Substitutions in a minibinder against a Lachnospiraceae molybdenum cofactor synthesis domain protein

The target is a molybdenum cofactor synthesis domain protein from Lachnospiraceae.

Target sequence: MKVAIVSADTMIYRKQKDDTCSPIVRRVLDQVSFKTELVQPVPNDREVIRKILAKIADAQMADLILTIGGIGCREEDCVPEATKAVVDKEIPGIGESMRLFMTRTRKRAMLTRGTAGIRGKSLIVNLPGSPKIIKECLEYVLPEIVYATETAAGEHDDVEE

Starting binder: GLKFDTKAEMKDYIIDRFVNVFFEEFQLFLKSPDDSKDSLHKKQPAKAREVLGDENLAIVDGDEEVLERVFNEQ

The two are predicted to dock like this:
């Protein structure tokens, strides 16, 4: 399975801030034999993010698209809205599970708005932009992310209820 | 050339051009026998500046003063 990591952070894109989360995510993905094909910082702009997510999925450049950051309540935080605008099917349970997990140790995580969904044959999942929690957050949902990615790619007949 | 009815339409067109630079650079990168896939994020900003210019990049980054000026000068 091919992975694209999209860091939604204008300061990282402009090299004014180090991308500390992407290497952590790549290391977690190595645990499940998912190959990271692309690590791309992008400006934190709703339409840029929307169009990049759509293009990656439509060109089948990745089976799994992981966004990092942009899921809070600030005016510029637009990643969940961009994700909802591009997916055919939203999978809110993935975001709900990560938020619930993070809230067990950080109450402020209840204010995050990350989600997930499927566009065509690709799964898109929003991850928090905190290097302190992103590893454990991703690891918590990782088996289900693997299954959903494979399902979106057409490798499973059905999902057990 | 192109003339836009609103600033939102102009910005959307400029963003389309920016996204197309990213997509084209990534497709070329995949065809190259090169281990440096991480270096795409270094090459793409330079190519975007070459193709779009500084004003259009400022508009992509959300500079409303530049967008206003460029829109009014079209």

All structures and outcomes described here reflect how a computer model sees the interface, and none comes from a laboratory measurement.

The first mutant carries F26M in binder helix 1, where the phenylalanine rests against target L38 and M61. Predicted affinity rises sharply, and this becomes the current lead. Methionine keeps those partners and adds target Q40, I52 and I56. Its flexible, unbranched chain probably reaches a recess between the target's strand and helix that the ring cannot enter.

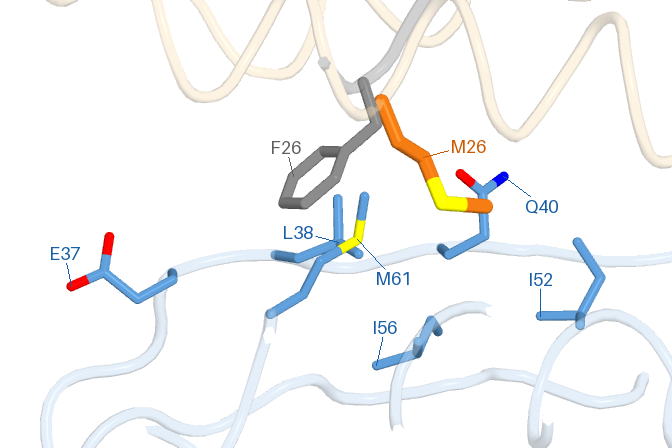
F26M, with the old side chain gray, the new one orange, and target residues including L38, I52, I56 and M61 blue. Here and below, any dashes link polar atoms that lie close in one sampled model; the text counts only contacts that most of the models share.

D16G and F29V, both in helix 1, replace an aspartate paired with target K51 and a ring touching target L38. The mutant comes out behind in the prediction. V29 still reaches target L38, but G16 has no stable partner. The lost salt bridge and glycine's poor helix propensity may both contribute.

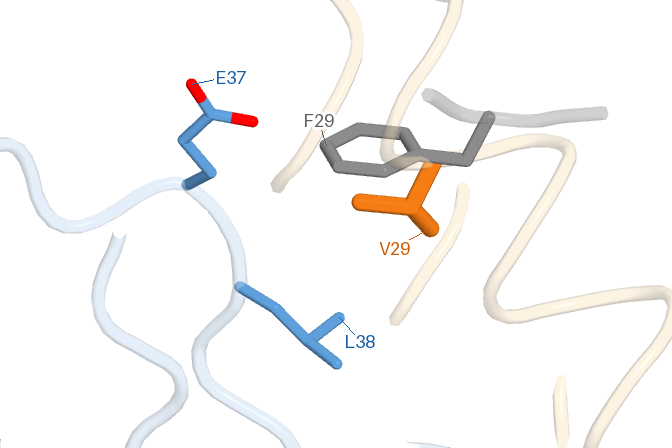
F29V beside target E37 and L38.

F23D replaces a helix 1 ring lying against target K55, A59 and M61, while M26F removes the methionine that reaches target I52 and I56. Predicted affinity falls steeply. D23 forms a salt bridge with target K55, and F26 touches only target L38 and M61. Undoing the earlier gain could explain much of the drop.

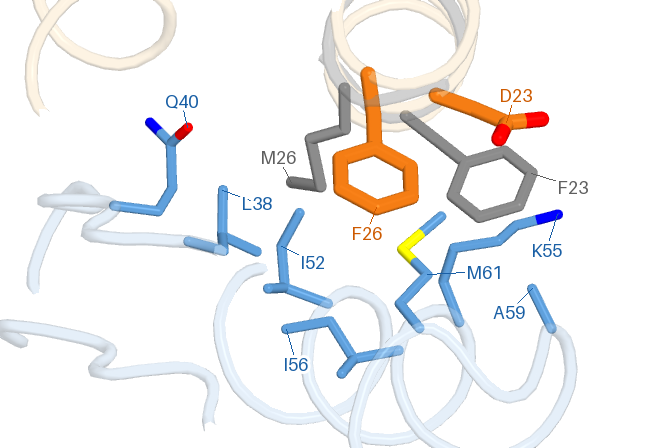
M26F and F23D with target L38, I52, K55, I56 and M61.

M26L changes the same far-reaching methionine on its own. It is expected to hurt considerably. Like phenylalanine, leucine retains target L38 and M61 but misses Q40, I52 and I56, suggesting that this site needs a long, slender shape as well as hydrophobicity.

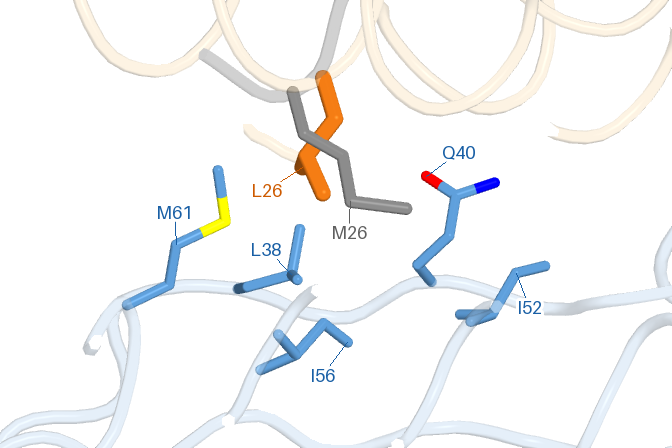
M26L with target L38, Q40, I52, I56 and M61.

V19F enlarges a helix 1 valine seated among target V48, K51, I52 and K55, and K37W replaces a helix 2 lysine near target R26 and V39. Together they are predicted to diminish binding. W37 spreads over target R26 and T36 through V39, but F19 loses target V48, and binder D12 parts from target K51. Crowding at position 19 may outweigh the tryptophan's added surface.

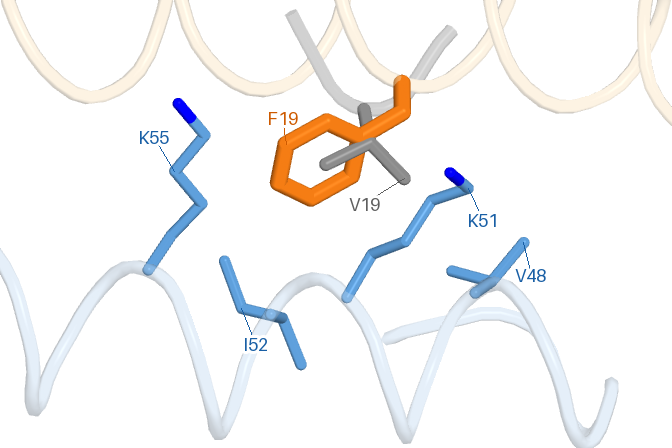
V19F among target V48, K51, I52 and K55.

Q44A removes a helix 2 side chain that hydrogen bonds to target Q40. Predicted affinity hardly moves, and the substitution is not kept. Alanine only grazes that residue, so the hydrogen bond appears dispensable, perhaps because water can replace it.

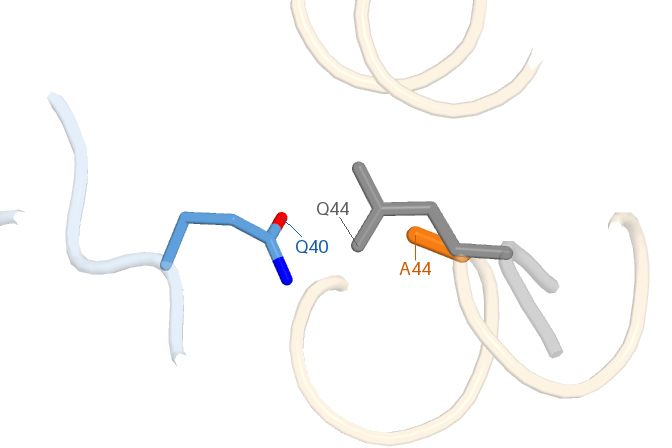
Q44A beside target Q40.

F23V shortens the residue covering target K55, A59 and M61, and S39G alters a helix 2 serine with no lasting target contact. The pair is expected to reduce affinity. V23 retains only target K55, and G39 gains no partner. The cause could be lost nonpolar coverage, a helix loosened by glycine, or both.

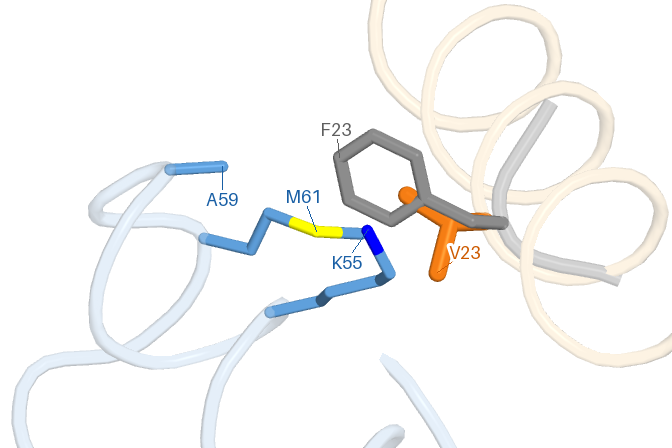
F23V with target K55, A59 and M61.

F22L replaces a helix 1 ring touching target Y13, and P45R replaces a helix 2 proline that has no stable partner in the current lead. This mutant comes out ahead in the prediction, and both substitutions are carried forward. L22 meets target I52, while R45 lies along target Y13 and R14. Leucine may fit better, and arginine may both add surface and regularize the helix, but their contributions are not separated.

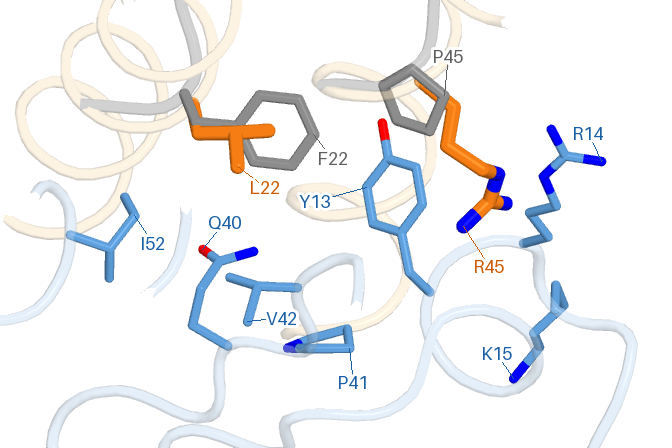
F22L and P45R with target residues including Y13, R14 and I52.

F29M exchanges the ring that leans on target L38. Predicted affinity falls. Methionine merely brushes target L38 and Q40, so a flexible chain seems to cover this spot less well than the rigid ring.

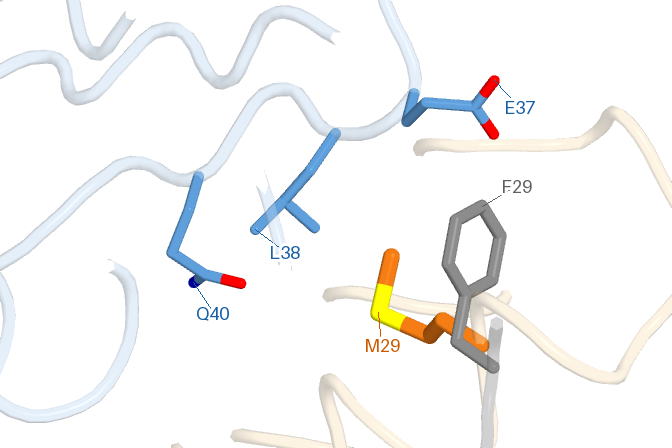
F29M near target E37, L38 and Q40.

N20D puts a charge on a helix 1 residue that hydrogen bonds to target K55. The prediction is essentially unchanged, and the current lead stays. A salt bridge replaces the hydrogen bond, its attraction possibly offset by the cost of stripping water from the charge.

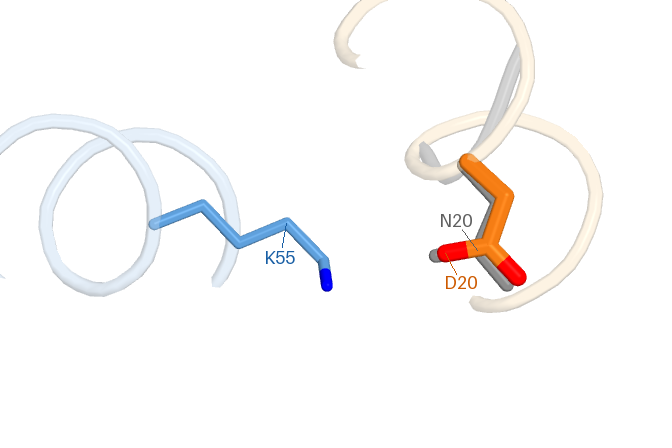
N20D beside target K55.

H41Y and Q44L alter helix 2, where the histidine touches target P41 and hydrogen bonds to the backbone of target V39, and the glutamine bonds to target Q40. The combination is expected to hurt. Y41 contacts target K15 and P41, L44 only skims the surface, and both hydrogen bonds disappear. Since Q44A is tolerated, the histidine's bond is the likelier loss to matter.

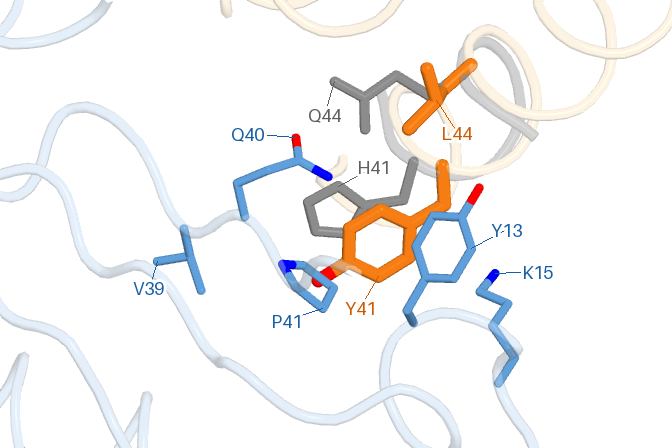
H41Y and Q44L with target Y13, K15, V39, Q40 and P41.

L30G removes a helix 1 side chain touching target E37 and M61. It comes out behind the current lead in the prediction. Glycine holds no target contact, probably leaving this edge uncovered and the helix more flexible.

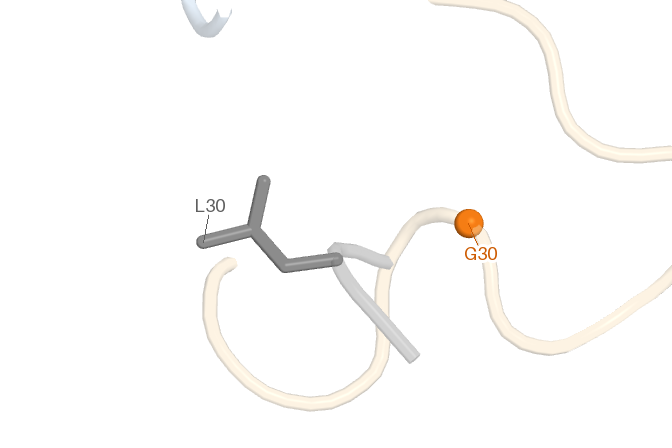
L30G, with the old binder laid onto the new pose and no target residue near enough to draw.

V19A and F23S shrink the valine among target V48, K51, I52 and K55 and the ring over target K55, A59 and M61. They are predicted to diminish binding. A19 keeps only the two target lysines and S23 only K55, which points to lost hydrophobic contact at one or both positions.

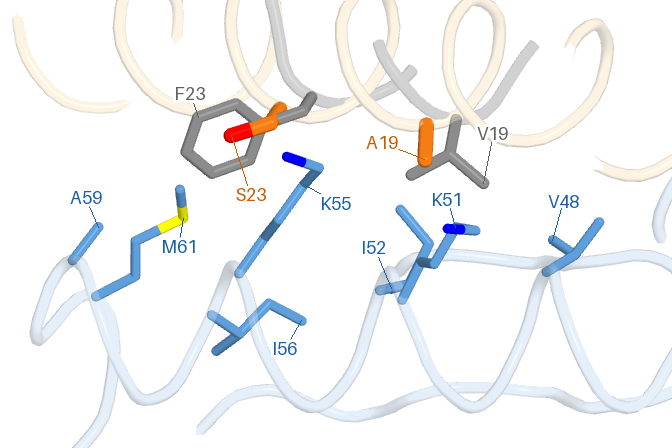
V19A and F23S with target residues including V48, I52, K55 and M61.

K37F replaces a lysine that now just grazes target V39, and D61L replaces a helix 3 aspartate paired with target R14. Predicted affinity rises, making this the current lead. F37 lies across target R26, E37, L38 and V39, while L61 trades the salt bridge for nonpolar contact with target Y13, R14 and P43. Either may help by burying surface, and removing a positive charge near target R26 could also contribute.

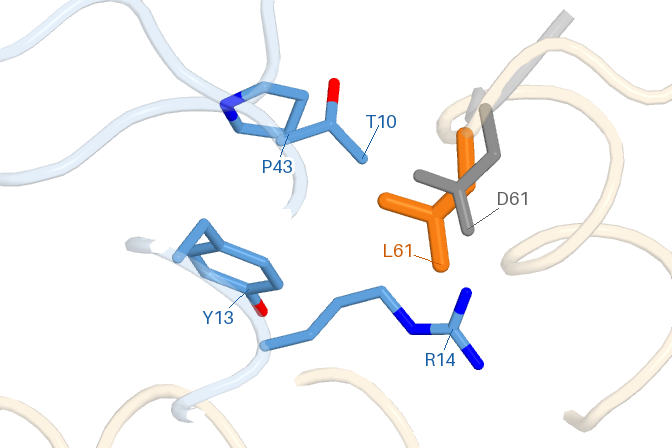
D61L with target T10, Y13, R14 and P43.

D12N neutralizes a helix 1 aspartate that pairs with target K51 but sits near the like charge of target E47, and F37I replaces the ring spanning target R26 and E37 through V39. The mutant draws level in the prediction and is not kept. N12 hydrogen bonds to target K51, and I37 touches only target V39. The ring may be unnecessary, or reduced repulsion may offset its loss.

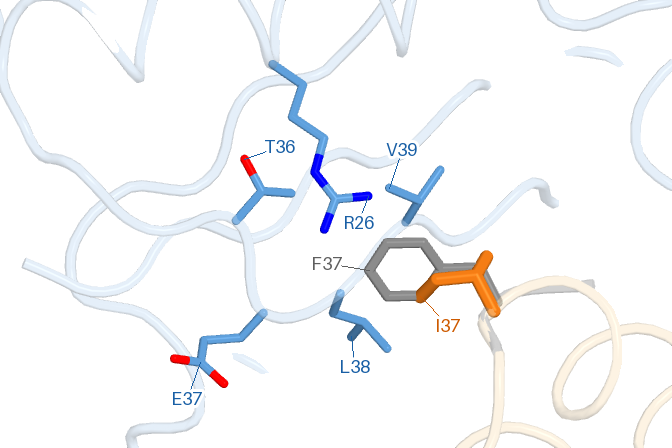
F37I with target R26 and T36 through V39.

V19W places the largest side chain where valine fits among target V48, K51, I52 and K55. It is expected to reduce affinity severely. W19 loses target V48 and K51, binder L22 and M26 both lose target I52, and M26 also loses target I56. The bulky ring probably props helix 1 away from the target.

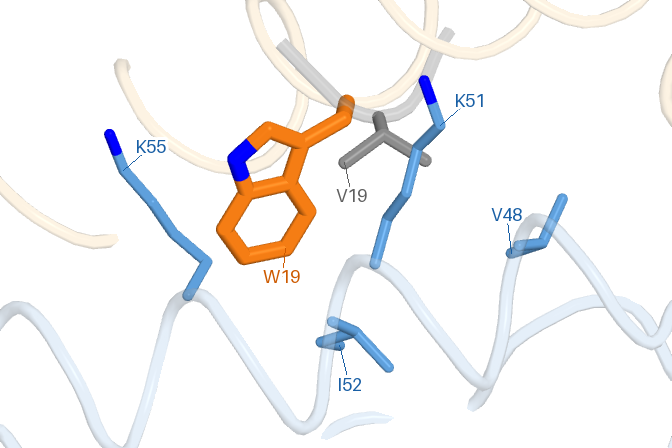
V19W among target V48, K51, I52 and K55.

F23D and F37L remove the ring over target K55, A59 and M61 and the ring across target R26 and the neighboring strand. Predicted affinity holds about steady, and neither is kept. D23 forms a salt bridge with target K55, and L37 retains only target V39. That bridge may compensate for lost coverage in a way valine and serine cannot, and the result suggests that M26F drives the earlier decline of the F23D and M26F pair.

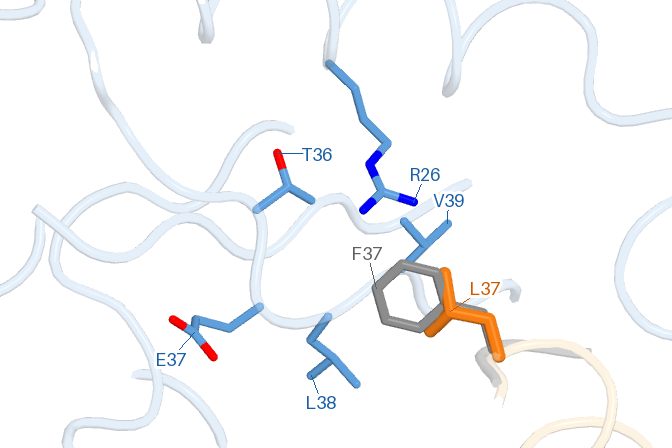
F37L with target R26 and T36 through V39.

The best design overall carries F22L, M26 in place of F26, K37F, P45R and D61L, and comes out far ahead of the starting binder in the prediction, with a confidently modelled interface.

Final binder: GLKFDTKAEMKDYIIDRFVNVLFEEMQLFLKSPDDSFDSLHKKQRAKAREVLGDENLAIVLGDEEVLERVFNEQ

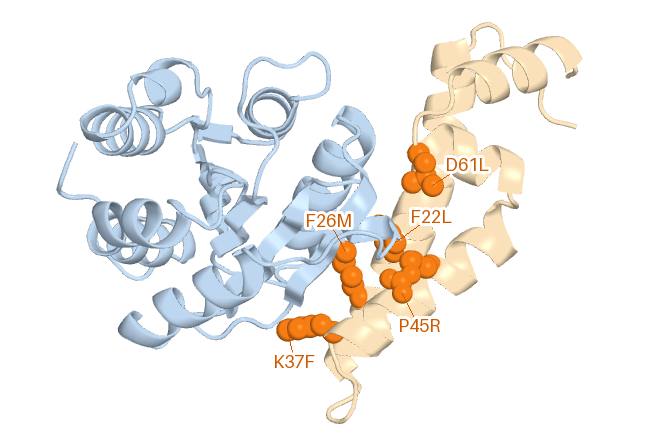
The final complex, with the target pale blue, the binder pale orange, and side chains that differ from the start as orange spheres.

The predictions favor a closely fitted hydrophobic face on binder helix 1. The clearest preferences are methionine at position 26, reaching target I52 and I56, and a compact valine at 19. Phenylalanine at 29 and leucine at 30 support this face. Position 23 suits phenylalanine, although aspartate paired with target K55 appears tolerable.

Two pairs are favored as combinations: leucine at binder position 22 with arginine at 45, and hydrophobic residues at 37 and 61. Positions 45 and 61 cover target Y13 and R14, while 37 meets target V39 and seemingly need not be aromatic. Binder H41, bonded to the target backbone, and D16, paired with target K51, look worth keeping, whereas positions 12, 20 and 44 allow some variation. The predictions argue against aromatic bulk at 19, leucine or phenylalanine at 26, and probably alanine at 19 or small uncharged residues at 23. Every mutant that introduces glycine into a helix also comes out behind.